Designing a minibinder for Enterococcus phage tail assembly chaperone G

The surface this binder covers on phage tail assembly chaperone G, from Enterococcus, is mostly helical: a patch of methionine, leucine and aromatic side chains, interspersed with acidic residues and glutamines. The 92-residue binder meets it mainly through its second helix, with a few contacts from the first and third.

Target sequence: MAIKIKFKLNGKNRTFTQQTINARKMRKLFKFYSDMSKVENGETTKSELDVLDDMLILVENFFDDQDVNFDNLLDGLEATELMPTLQDVFEQVAQLGQDEKKI

Starting binder: DKFERLLRRVQGKVNNPKNITMSEILMLKGYYYTGLVGERLAKRAQKRLKEIGSKDEKLKKLVKYYKDHYKKQAEQVKALLKDIKRKMAENS

Here is the predicted structure of the unmutated complex.
Amino acid sequence: MAIKIKFKLNGKNRTFTQQTINARKMRKLFKFYSDMSKVENGETTKSELDVLDDMLILVENFFDDQDVNFDNLLDGLEATELMPTLQDVFEQVAQLGQDEKKI
Amino acid sequence: DKFERLLRRVQGKVNNPKNITMSEILMLKGYYYTGLVGERLAKRAQKRLKEIGSKDEKLKKLVKYYKDHYKKQAEQVKALLKDIKRKMAENS
Repeated sequence: MAIKIKFKLNGKNRTFTQQTINARKMRKLFKFYSDMSKVENGETTKSELDVLDDMLILVENFFDDQDVNFDNLLDGLEATELMPTLQDVFEQVAQLGQDEKKI
Repeated sequence: DKFERLLRRVQGKVNNPKNITMSEILMLKGYYYTGLVGERLAKRAQKRLKEIGSKDEKLKKLVKYYKDHYKKQAEQVKALLKDIKRKMAENS
């Protein structure tokens, strides 16, 4: 199942589609959650801005399209769109991690 | 809307946690961390508006709304994940 992200690029609203998420990309999501668990347990420290940067880099990693990158995401999303957009992408990737087989 | 449906769906499974999927846990964690970041960013914006003496009351209300919104999102997910962990320990 493909994942999608929407943001403005070069003055136009664009939709970008990634057809597949391979194991390397999925591993980066798991690594991010593992690192966040360590922050919660007090084993490491990260600012909220560092976590945001990590989320943006993670989204950049999910898409092979090089127009989906850290700077374009920051420039193409209004302040109120930023967190909902990240949430939507993470939700879509998480759904791909479930291999649904017909019973 | 999607968050509320997910929260309700997983809450209905807490007493039988083996029915909660890995996908559902990963989605909850996504909402948790975006909630934490969203709240803190809204707090920074709120502090900045106070520092510059902003008189933009619409913007102040919007920033407060998002701060409270993301705080509630993170708190709801944290409570649910804690309940899941507790119920799984009881069933082991």

Every structure and outcome here is a computed prediction, with no binding experiment behind it. Each trial mutates the working design, meaning the best binder so far, and is judged against it.

1. What does Y66K+Y70R do in the third helix? It is predicted to destabilize the complex. Lys66 still meets target Thr80, but Arg70 trades packing against target Met83 for a hydrogen bond to Gln87. That bond may be poor compensation for the lost aromatic surface.

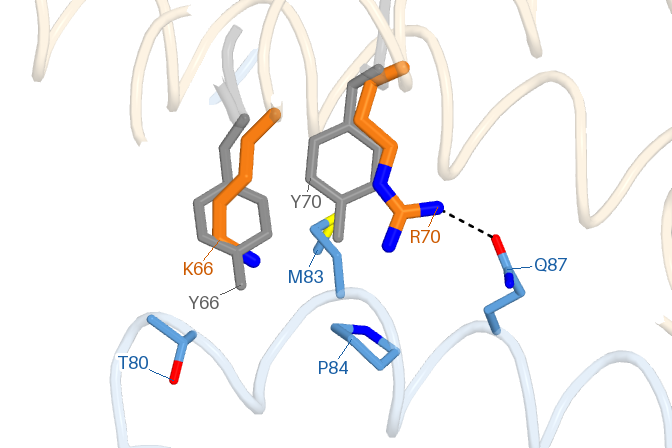
Y66K+Y70R near target Thr80, Met83 and Gln87, with old side chains gray, new ones orange and target residues blue. In every panel, a dashed line is a polar contact in that particular model; the text goes by what most predictions agree on, which may be fewer bonds.

2. How does K29L+V37L fare in the second helix? The pair is predicted to stabilize the complex and enters the working design. Leu29 stays against target Tyr33, while Leu37 keeps valine's contacts with target Val51, Leu52, Met55 and Met83 and also reaches Glu48. Either leucine could be improving the hydrophobic fit.

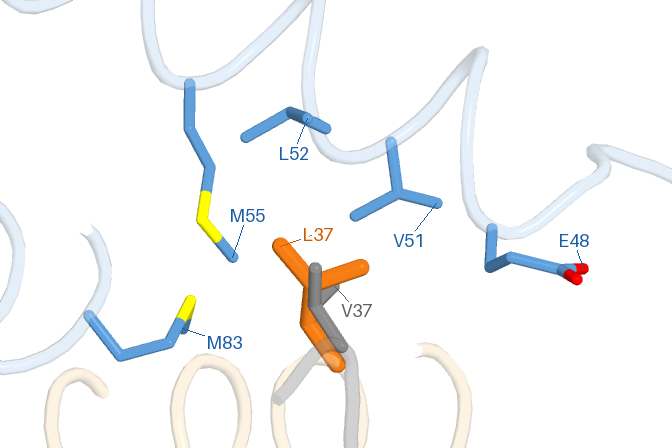
V37L among target Glu48, Val51, Leu52, Met55 and Met83.

3. What comes of M22E+M27Q+E39F? Predicted stability is about the same, so the working design stays. Gln27 lies against target Glu91, Ala94 and Gln95 just as methionine did, and binder positions 22 and 39 make no lasting contact.

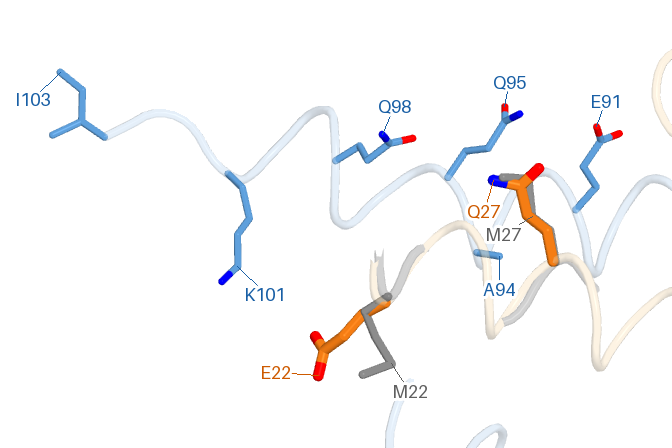
M22E+M27Q with target Glu91, Ala94, Gln95 and Ile103.

4. Does K18E+Y70A+I84V change the picture? It is predicted to destabilize the complex. Ala70 cannot reach target Met83, binder residue 18 loses a faint contact with the target's tail, and position 84 stays off the interface. Removing the tyrosine ring is a plausible cause, though it is not tested alone.

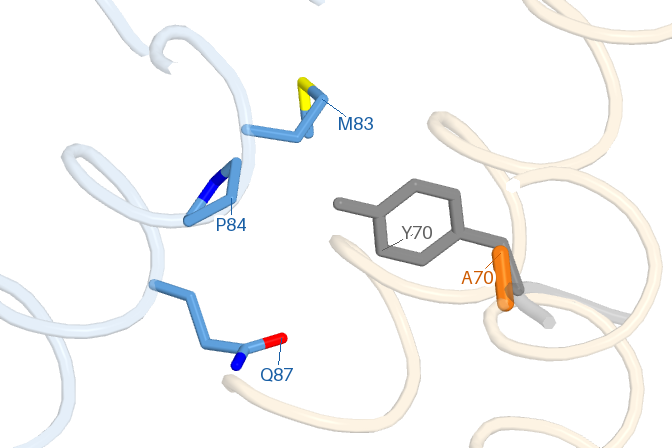
Y70A beside target Met83, Pro84 and Gln87.

5. What about I20F+L37Q+Y70A? This set is predicted to destabilize the complex greatly. Gln37 hydrogen-bonds to the backbone of target Glu48 but lets go of Leu52, and Ala70 again loses target Met83. A polar amide among oily side chains probably pays a price for shedding its water.

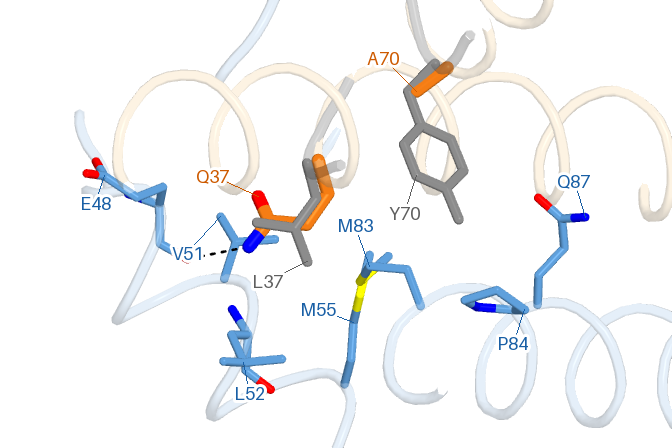
L37Q+Y70A with target Glu48, Leu52, Met55 and Met83.

6. How does the complex respond to Y33H+L37H+R44K? A large destabilization is predicted. His37 keeps target Val51 and Met55 but loses Glu48, Leu52 and Met83. Binder His33 lacks the tyrosine's hydrogen bond to target Glu40, and Lys44 holds the salt bridge to target Glu48 while leaving Leu49. The cost may be spread along the helix.

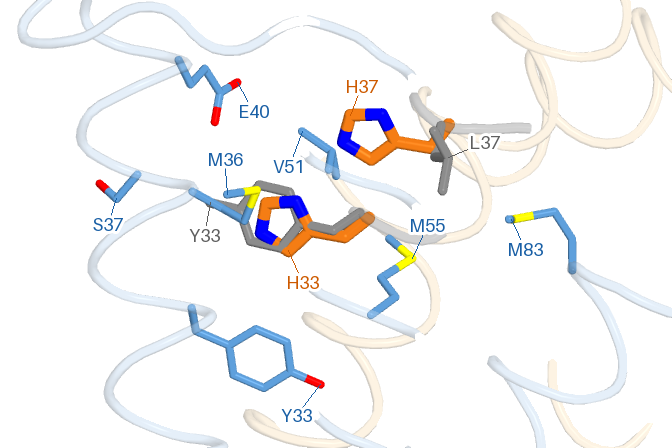
Y33H+L37H facing target Tyr33, Glu40, Val51 and Met55.

7. Does P17V+L62F make a difference? The complex is predicted to be about as stable, and neither mutation is kept. Val17 grazes target Ile103. Phe62 settles against target Thr80 as binder Tyr66 shifts from there to target Met83, which looks like a reshuffling with little net gain.

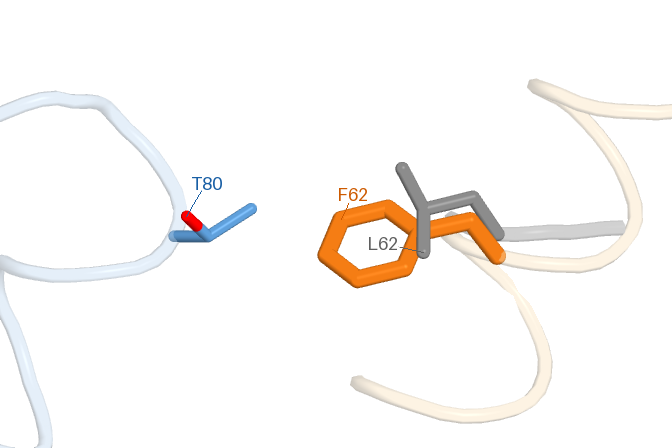
L62F next to target Thr80.

8. What happens with K2Y+R44T+M88L? These mutations are predicted to destabilize the complex. The salt bridges from binder Lys2 to target Asp88 and from binder Arg44 to target Glu48 give way to hydrogen bonds with target Gln95 and Glu48. Binder position 88 makes no steady contact, so lost charge pairing is the likelier explanation.

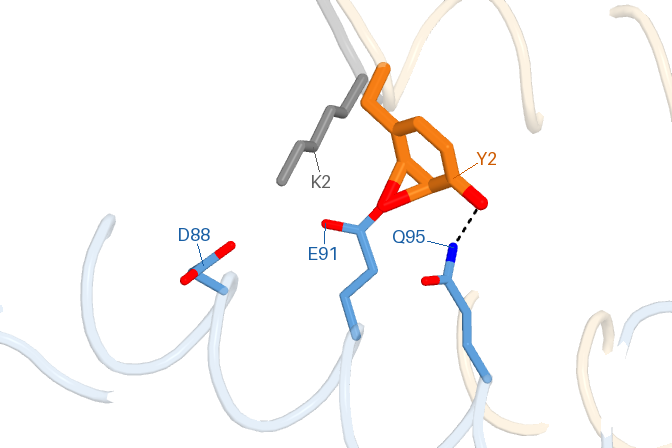
K2Y with target Asp88, Glu91 and Gln95.

9. How do the phenylalanines of L26F+Y31F+L41F fit? Together they are predicted to destabilize the complex. Phe41 gains target Leu49, Leu52 and Met83, but Phe26 loses target Ala94. Phe31, lacking a hydroxyl, gives up the hydrogen bond to target Glu91, and its packing there goes too. The losses apparently outweigh the added hydrophobic contact.

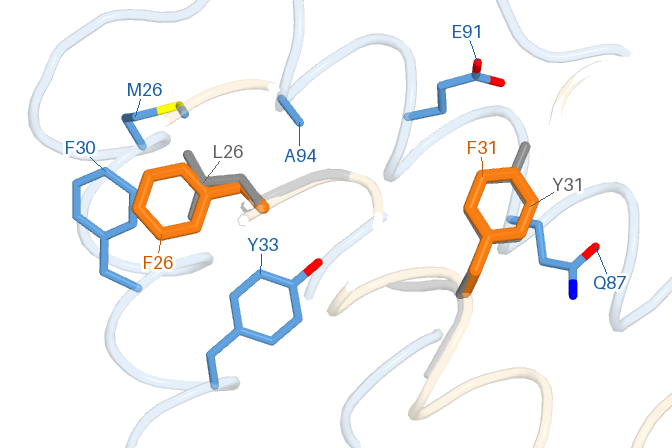
L26F+Y31F near target Phe30, Tyr33, Glu91 and Ala94.

10. What is the effect of L26Y+I84A? Predicted stability holds level, and the working design is unchanged. Tyr26 loses target Ala94 but retains Phe30 and Tyr33, suggesting that this position has room for a ring.

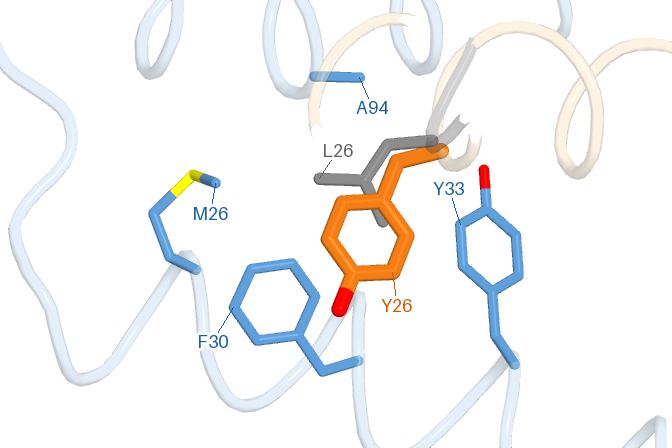
L26Y beside target Phe30, Tyr33 and Ala94.

11. Where does M27I+L29A lead? It is predicted to destabilize the complex. Ile27 no longer reaches target Ala94, and Ala29 offers target Tyr33 a smaller surface. Binder Lys2, Leu26 and Tyr31 also lose some packing, so the helix may sit less snugly.

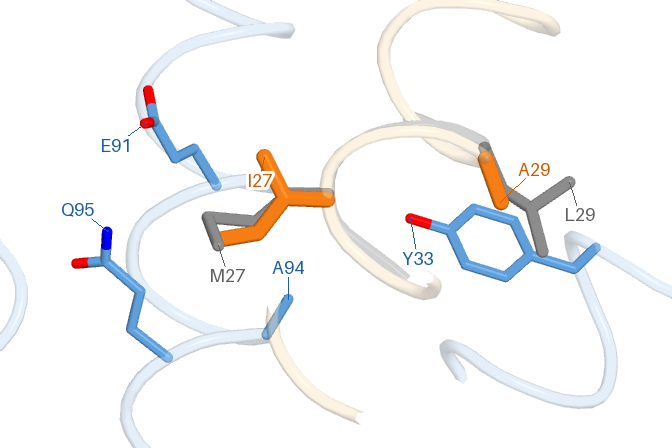
M27I+L29A with target Tyr33, Glu91, Ala94 and Gln95.

12. What does M22E+M27Q+G35A bring? It is predicted to stabilize the complex, and all three mutations are carried forward. Glu22 now rests against target Ile103, Gln27 adds a hydrogen bond to target Gln95, and Ala35 brushes target Gln87. Trial 3 had E39F in place of G35A, so alanine may help by firming up the helix, though it is never tested alone.

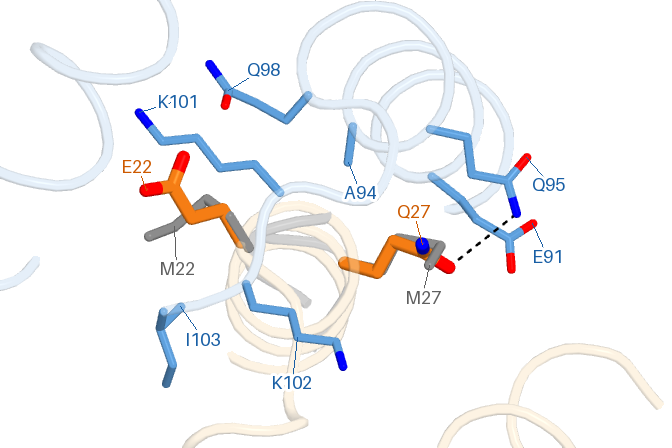
M22E+M27Q alongside target Glu91, Gln95 and Ile103.

13. How does N19E+S23N+Y32R compare? The prediction is a destabilized complex. Ser23 hydrogen-bonds to the backbone of target Ala94, whereas Asn23 bonds to that of Gly97 and leaves Gln98. Arg32 forms a salt bridge with target Glu40, but binder Tyr33 loses its hydrogen bond there. The new polar contacts seem to displace better ones.

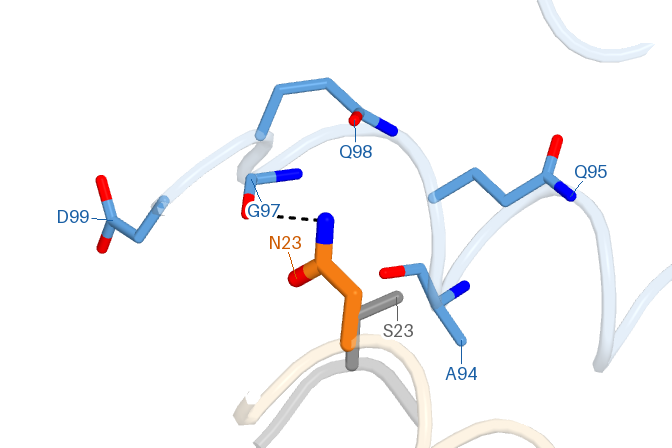
S23N near target Ala94, Gly97 and Gln98.

14. What follows from E22D+Y31N+Y33N? It is predicted to destabilize the complex severely. The binder cannot be placed reliably, so its new contacts are unknown. In the working design, Tyr31 and Tyr33 lie against the target and hydrogen-bond to its Glu91 and Glu40, and losing both rings may remove too much support.

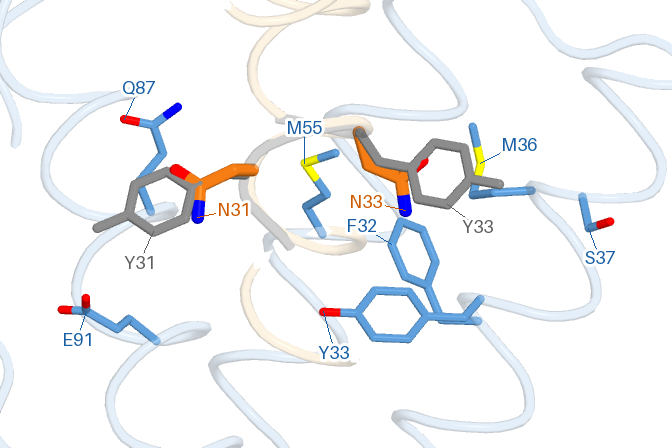
Y31N+Y33N laid onto the working design's pose, with target Tyr33, Met36, Gln87 and Glu91.

15. And I20V+L26T+Y33N? Little change in stability is predicted, and the set is not adopted. Asn33 loses the bond to target Glu40, while Thr26 gains one to target Gln98 and Val20 pairs backbone to backbone with target Ile103. Either these gains compensate, or Y33N was not the main trouble in trial 14.

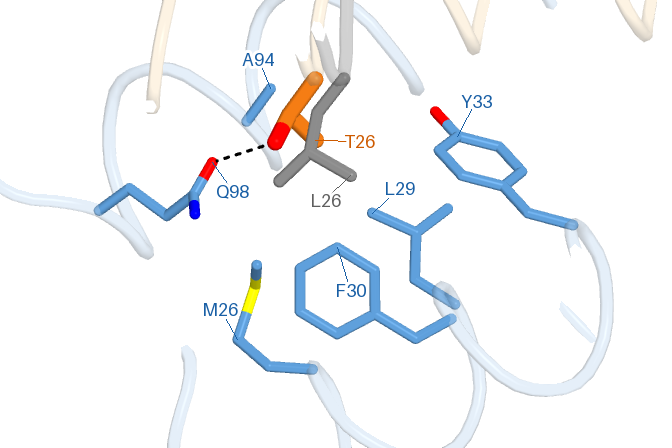
L26T among target Phe30, Tyr33, Ala94 and Gln98.

16. How does L29K+L37Y turn out? The pair is predicted to destabilize the complex sharply. Lys29 still touches target Tyr33, but Tyr37 loses target Leu52 and Met83, and binder Tyr33 and Thr34 shed contacts too. The ring is probably too bulky for the site, although restoring lysine may contribute.

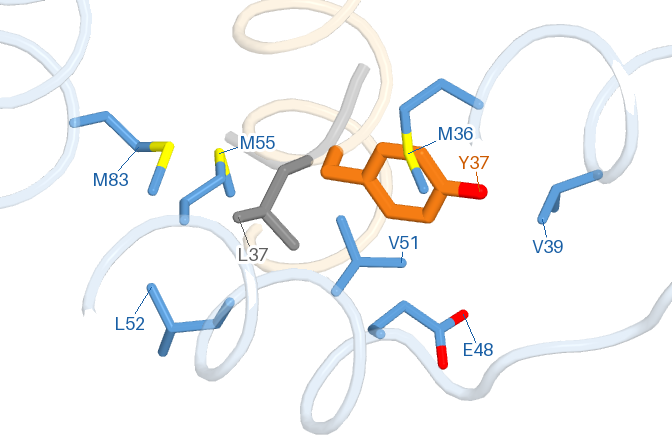
L37Y with target Glu48, Val51, Leu52, Met55 and Met83.

17. What does K2L+N19A+Q73E do? A strong destabilization of the complex is predicted. Leu2 cannot make lysine's salt bridges to target Asp88 and Glu91. Glu73 keeps the hydrogen bond to target Gln87 but brings negative charge toward an acidic helix, while Ala19 has no steady partner. Poorer electrostatics is a reasonable reading.

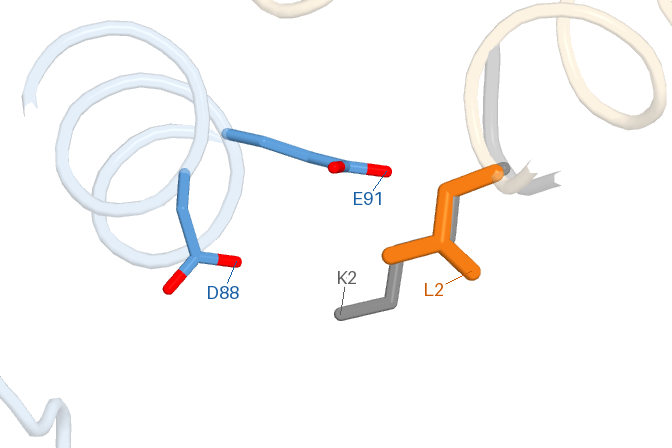
K2L opposite target Asp88 and Glu91.

18. Does E22R+I25Y shift the balance? Predicted stability is essentially unchanged, so the working design stands. Arg22 adds packing and a backbone hydrogen bond with target Lys101, and Tyr25 reaches target Ile103. The contacts do not explain why these additions bring no gain.

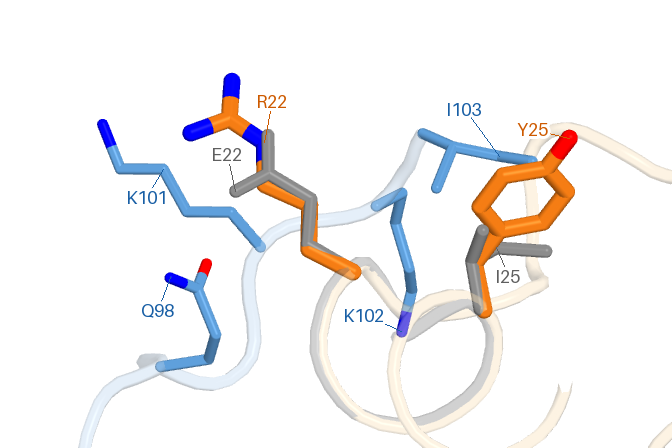
E22R+I25Y near target Gln98, Lys101, Lys102 and Ile103.

The best design overall comes from trial 12 and carries M22E+M27Q+K29L+G35A+V37L. Its interface is modelled with confidence, and its complex is predicted to be far more stable than the starting one.

Final binder: DKFERLLRRVQGKVNNPKNITESEILQLLGYYYTALLGERLAKRAQKRLKEIGSKDEKLKKLVKYYKDHYKKQAEQVKALLKDIKRKMAENS

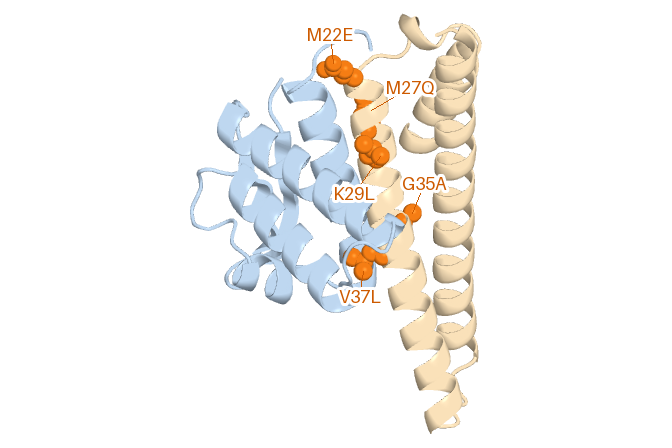
The whole final complex, with the target pale blue, the binder pale orange and side chains that differ from the start as orange spheres.

The predictions favor a second helix with a hydrophobic center. Leucine suits binder position 37, against target Val51, Leu52, Met55 and Met83, with binder Thr34 alongside and Tyr70 also covering that last methionine. Binder Leu26 and Leu29 meet target Tyr33, though position 26 appears tolerant of other shapes. Alanine at binder position 35 may support the helix.

Around that center, they favor positive side chains at binder positions 2 and 44, facing target Asp88, Glu91 and Glu48. Neutral hydrogen-bonding residues complete the interface: binder Ser23, Gln27, Tyr31 and Gln73 pair with the target's Ala94 backbone, Gln95, Glu91 and Gln87, respectively.

They disfavor polar or aromatic replacements for binder Leu37, loss of its Tyr31 or Tyr70, and removal of positive charge opposite the target's acids, while extra contact with the target's tail brings no dependable gain. Because every trial combines mutations, these preferences for single positions remain inferences.